Side-chain swaps in a minibinder against an Enterococcus glucosaminidase domain-containing protein

The binder covered a patch where a short helical stretch, its flanking loops and neighbouring strands met on the target, a glucosaminidase domain-containing protein from Enterococcus. The starting design, 64 residues long, lay across this surface with its first helix, a loop and two strands. All structures and binding outcomes here were computed, with no experimental measurement behind them.

Target sequence: MSAEYNLGSLINAGKSISEQNIKRIIQHSKKYQLKPSFLIAKMFIESHWGDPNISIVGSIDNNWSGISEPFTVPSDLEIRMRRGSARPSNEGGYYVHFDTLEDYFNAYTFLLSARNGLYKVEGKSTIEDFCKGLFRVGGTKADYAASGYQHYLSMLVPTYNAIKKQNPNKLEAIDTAQ

Starting binder sequence: MTEYERELASLVRRAKRVLAANPDYTAVYERYRSGGYLVNEFRFYRGDEVKMKLHFAYPLRKLR

Backbone model:
Amino acid sequence: MSAEYNLGSLINAGKSISEQNIKRIIQHSKKYQLKPSFLIAKMFIESHWGDPNISIVGSIDNNWSGISEPFTVPSDLEIRMRRGSARPSNEGGYYVHFDTLEDYFNAYTFLLSARNGLYKVEGKSTIEDFCKGLFRVGGTKADYAASGYQHYLSMLVPTYNAIKKQNPNKLEAIDTAQ
Amino acid sequence: MTEYERELASLVRRAKRVLAANPDYTAVYERYRSGGYLVNEFRFYRGDEVKMKLHFAYPLRKLR
């Protein structure tokens, strides 16, 4: 019988993600067969879990991964979002603003889901296969990041391993929790 | 946490409260150097009109 996650926060490089937010990520990940530990590692490389010194958008817009317009979600998900902060002037456009982090986790898991149709990361059991599914080398029509698969892999795998090492037994519990 | 990091966190909390209270505002964030200072600034727009600004300036020499 799977149990609710109750092993506390995760730490990495002096930053933390709360038990409450971990539970929210678990809940939304289960809708799509996404491993929550992979998403947590991915959110770290994208914003250090919303650290304003790394990502202003992560903090003020509750947008730890820089999701940008255009971005639409099915109305049945009831995601409260609006136009967010302006992107850098040399890139143009706007980030998305989420009313709460829970709205962001709901949106982020949908973004990665097969329901959205951009990436092939559902059901992946290794961090390497998960990463590959974000890129054309894994069968997508477009790459998740302009820097490419090898560069993104070179950040994601060491980050996942660092989180695992600093938080013994927690990622396994996260991935099996209800 | 450094003094700079504390000031930035405070600015971000204030900006977040502005956006929560004003769902029609859009934020622009800029970080720039001016007169020996590193300035972190938010401007808040409704449409094309600036409605509010928040900022802090931190001496560059303290960032070494």

The binder's first helix ran past target N53, I56, I60, N62 and H97. The following loop made backbone hydrogen bonds to target R82, and the first strand met target R83 and A86. Each mutant was made from, and compared with, the best design so far, called the baseline.

Mutant 1. With V to A at position 12, predicted affinity was far higher than the baseline's. In the first helix, valine had rested against target I60, whereas alanine met target I56. Binder L11, A15 and Y29 also gained contacts with target I56, I60 and V57, respectively. The smaller side chain probably let the helix settle closer to this hydrophobic patch. The mutant became the baseline.

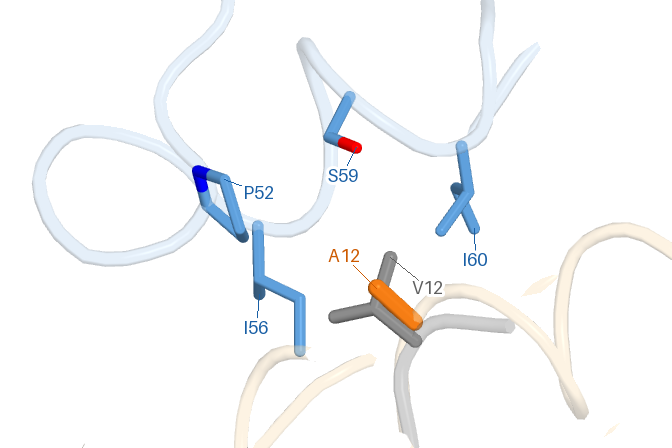
V to A at position 12 beside target P52, I56, S59 and I60, with the old side chain gray, the new one orange and target residues blue. Dashes in these pictures mark polar contacts in a single prediction; some don't hold up in repeat predictions, and the text doesn't count them.

Mutant 2. Swapping T to S at position 26 left the baseline as much the better predicted binder. Threonine, in the first strand, had packed against target R83, while serine only grazed target G84. Serine keeps the hydroxyl but lacks the methyl group, which suggested that the nonpolar part of threonine mattered here. The swap was dropped.

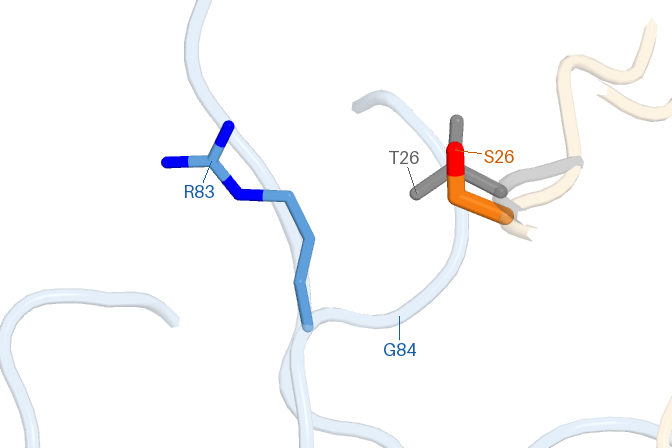
T to S at position 26, with target R83 and G84.

Mutant 3. For modelled binding, E to D at position 5 together with L to Y at position 8 was strongly detrimental. Both original helix residues had touched target N53, and the leucine also reached target I56. The mutant could not be placed reliably on the target, so there were no new contacts to read, and the pair alone could not show which swap was responsible. Neither was kept.

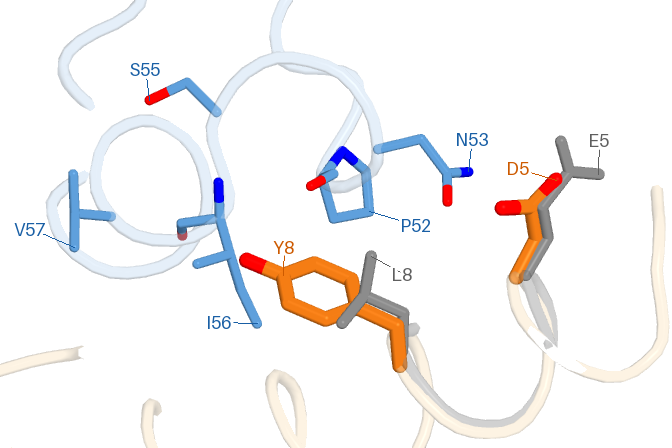
E to D at position 5 and L to Y at position 8, overlaid on the earlier pose, with target P52, N53, I56 and V57.

Mutant 4. In silico, A to R at position 12 plus A to E at position 20 lowered affinity sharply. Binder A12 had sat against target I56, and binder A20 had just brushed target R82. No dependable binding arrangement emerged. A long, charged arginine seemed ill suited to a site where alanine had beaten valine, but its effect was not isolated. Both swaps were discarded.

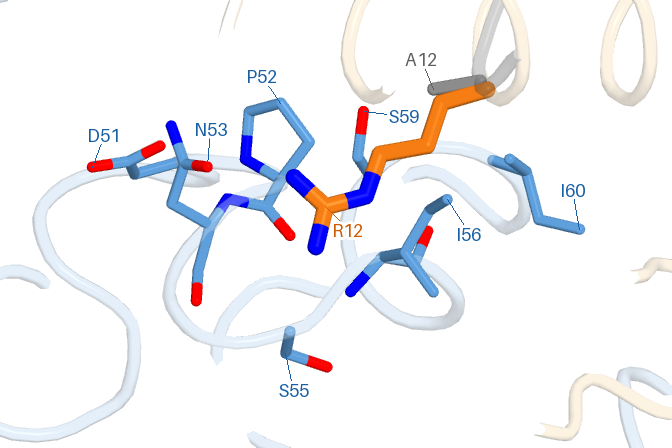
A to R at position 12, overlaid on the earlier pose, with target residues including P52, I56, S59 and I60.

Mutant 5. The L to Y swap at position 8, made alone, severely compromised predicted affinity. Leucine had fitted against target N53 and I56, but with tyrosine the binder's placement became uncertain. The rigid aromatic ring was probably too large for the space. This swap was enough to account for the loss in mutant 3, leaving the effect of aspartate at position 5 unknown. The baseline stood.

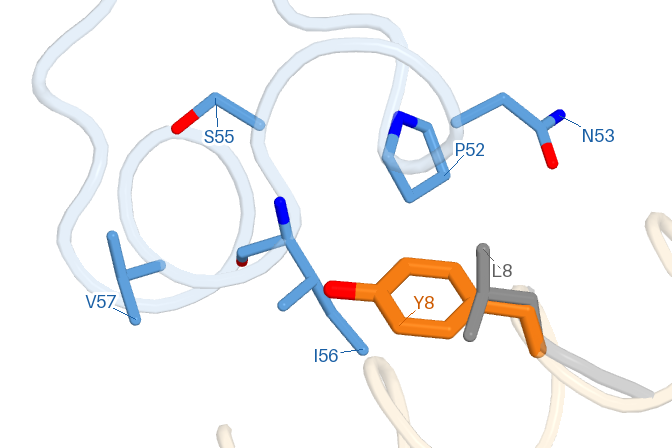
L to Y at position 8, overlaid on the earlier pose, with target P52, N53, S55, I56 and V57.

Mutant 6. Logged A to E at position 20, on its own: computed affinity worsened greatly. Alanine's faint contact with target R82 gave way to no consistent contact, and binder T26 lost its packing against target R83. Although glutamate can pair with arginine, no steady salt bridge appeared, and the swap may instead have disturbed the seating of the nearby strand. It was not kept, and it showed that the loss in mutant 4 could not simply be assigned to arginine.

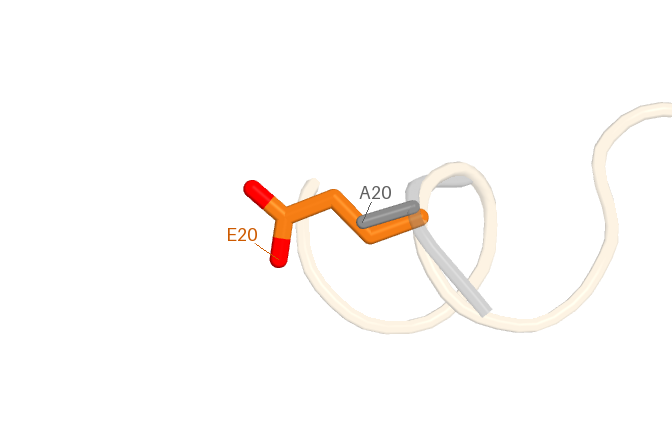
A to E at position 20, with no target residue near enough to be drawn.

Mutant 7. With A to Q at position 9 and T to V at position 26, predicted affinity was higher than the baseline's. In the helix, glutamine packed against target P52, which alanine had only skimmed, and binder A12 gained a contact with the same proline. In the strand, valine kept target R83 and added target Y94. Valine has threonine's branched shape with a methyl in place of the hydroxyl, which plausibly suited the aromatic ring. Neither swap could be credited separately, and both entered the baseline.

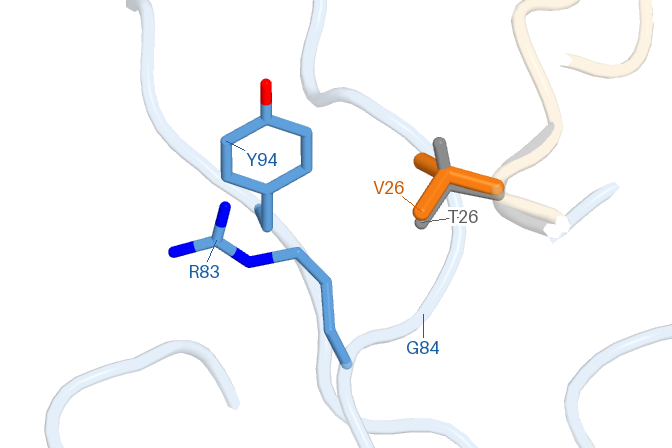
T to V at position 26, with target R83, G84 and Y94.

Mutant 8. Swapping E to S at position 5 gave a binder predicted to roughly match the baseline. Glutamate had leaned on target N53, and serine formed a hydrogen bond to it instead. One interaction with this polar residue apparently made up for the other. The baseline kept its glutamate.

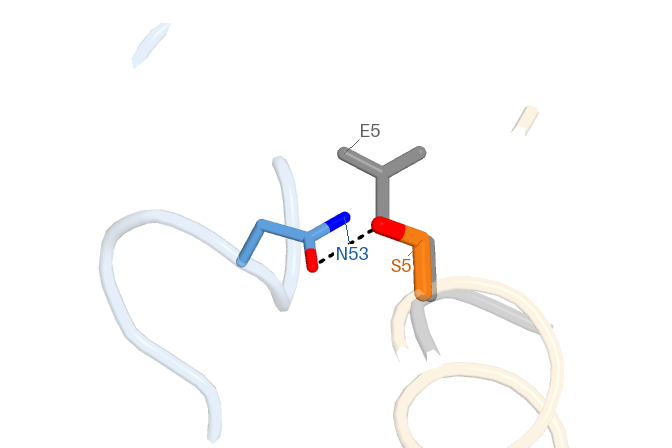
E to S at position 5, with target N53.

Mutant 9. For predicted binding, K to N at position 16 was highly detrimental. This helix lysine had both packed against target I60 and hydrogen-bonded to target N62, a double role suited to a long carbon chain with a polar tip. Asparagine was probably too short to do both, although the mutant gave no trustworthy pose in which to check. Lysine stayed.

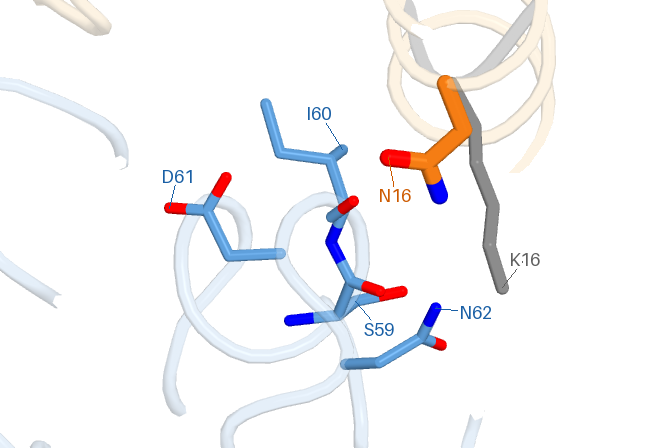
K to N at position 16, overlaid on the earlier pose, with target S59, I60, D61 and N62.

Mutant 10. In silico, A to V at position 12, a return to the starting residue, lowered affinity by a wide margin. Valine kept the contact with target P52 but traded target I56 for I60. Binder L11 came away from target I56, and binder A15 from target I60. This mirrored mutant 1 and supported the idea that extra bulk here propped the helix off the surface. Alanine was retained.

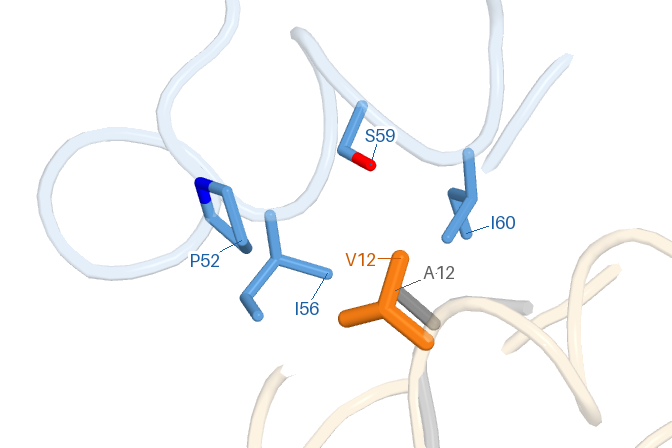
A to V at position 12, with target P52, I56, S59 and I60.

Mutant 11. The swaps P to Q at position 23 and Y to M at position 29 together badly compromised expected affinity. The loop proline had made a backbone hydrogen bond to target R82, and the strand tyrosine had covered target I56 and V57. No reliable complex was obtained. A more flexible loop, the loss of the broad ring, or both could have been responsible. Neither swap was carried forward.

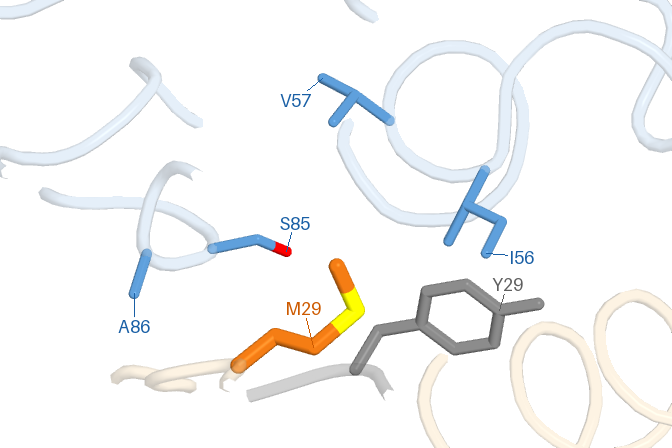
Y to M at position 29, with target I56, V57, S85 and A86.

Mutant 12. Logged L to V at position 8: predicted affinity improved. In this baseline leucine had packed only against target N53, whereas valine met both target P52 and N53. Binder E5 also gained a backbone hydrogen bond to target N53. The shorter hydrophobic side chain seemed to let this end of the helix approach the target loop more closely. This mutant became the baseline.

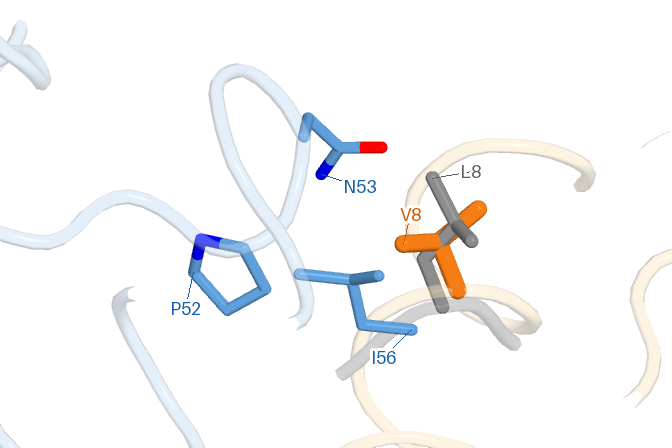
L to V at position 8, with target P52, N53 and I56.

Mutant 13. With E to Y at position 5, modelled affinity was lower than the baseline's. Tyrosine still lay against target N53, but the backbone hydrogen bond disappeared, as did the contact between binder A12 and target P52. Since serine had been tolerated earlier, the likelier cause was the ring's bulk shifting the helix, rather than the loss of charge. The swap was set aside.

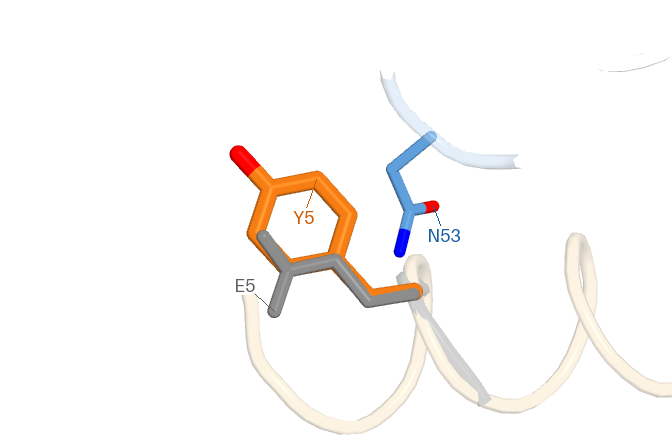
E to Y at position 5, with target N53.

Mutant 14. Swapping V to W at position 8 left the baseline as by far the stronger predicted binder. Valine had nestled against target P52 and N53, while the tryptophan mutant found no well-defined position on the target. Together with the tyrosine and leucine results, this pointed to a tight space that favored a compact side chain. Valine stayed.

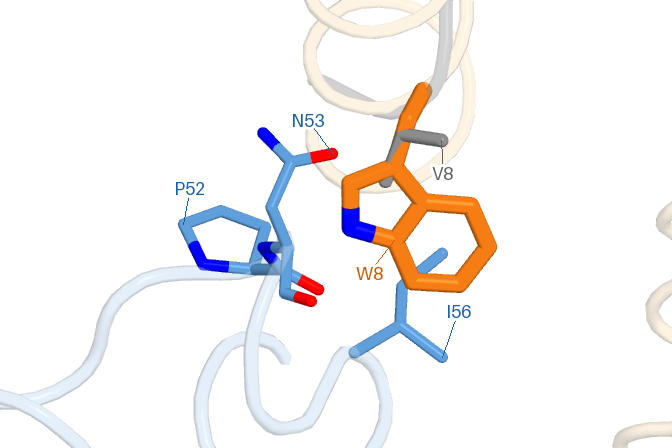
V to W at position 8, overlaid on the earlier pose, with target P52, N53 and I56.

Mutant 15. For computed binding, A to I at position 27 with Y to D at position 29 was very detrimental. In the first strand, binder A27 had shared a backbone-to-backbone hydrogen bond with target A86, and binder Y29 had lain over target I56 and V57. The mutant's pose was too uncertain to interpret. Aspartate would have put a charge against hydrophobic side chains, and isoleucine might have crowded the backbone pairing, but the two effects were not separated. Both swaps were dropped.

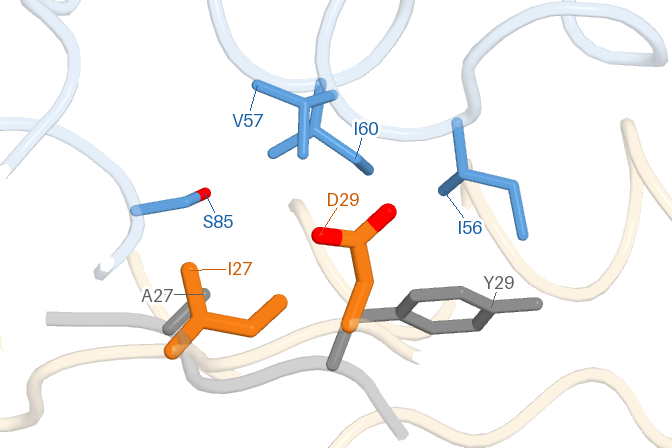
A to I at position 27 and Y to D at position 29, with target I56, V57, I60 and S85.

Mutant 16. The A to W swap at position 15 heavily compromised predicted affinity. This helix alanine had sat directly against target I60, and with tryptophan no convincing complex formed. As at position 12, about a turn away, there appeared to be little room between helix and target. Alanine was kept.

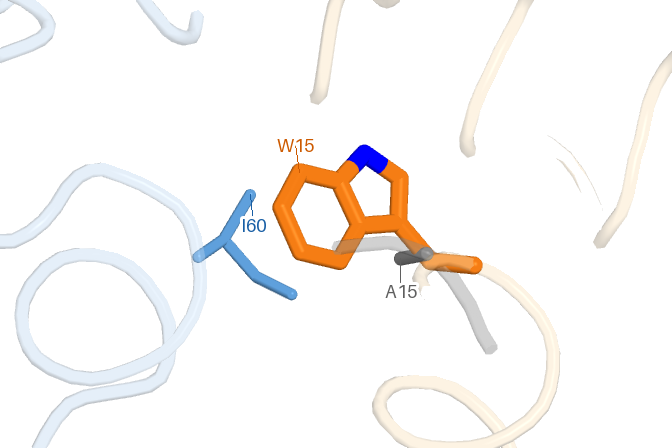
A to W at position 15, with target I60.

The best design overall was mutant 12, which carried L to V at position 8, A to Q at position 9, V to A at position 12 and T to V at position 26. It was predicted to bind far better than the starting design, and its interface was modelled with confidence.

Final binder sequence: MTEYEREVQSLARRAKRVLAANPDYVAVYERYRSGGYLVNEFRFYRGDEVKMKLHFAYPLRKLR

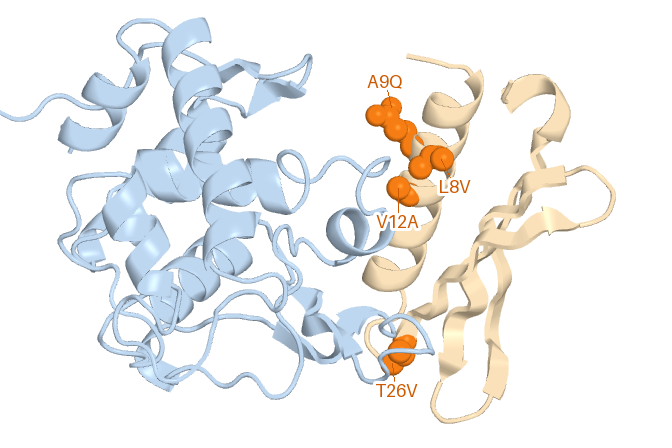
The whole final complex, with the target pale blue, the binder pale orange and side chains that differ from the start as orange spheres.

The predictions favored a helix lying close against target P52, N53, I56 and I60, with compact side chains facing them: valine at binder position 8 and alanine at 12 and 15. Around these, binder L11, L19, Y29 and F42 covered the hydrophobic patch of target I56, V57 and I60. Position 16 favored a long lysine reaching both target I60 and N62, while position 5 accepted either glutamate or serine beside target N53.

Further along, the favored design made backbone hydrogen bonds from binder L19, P23 and Y25 to target R82, and from binder A27 to target A86. Position 26 was best served by a branched side chain against target R83, with valine also reaching target Y94, although its predicted gain came jointly with glutamine at position 9. The predictions argued against aromatic bulk at binder positions 5, 8 and 15, enlarging 12 even to valine, trimming 16 or 26, and glutamate at 20. Binder P23, A27 and Y29 were changed only in paired swaps, so the case for preserving each was less certain.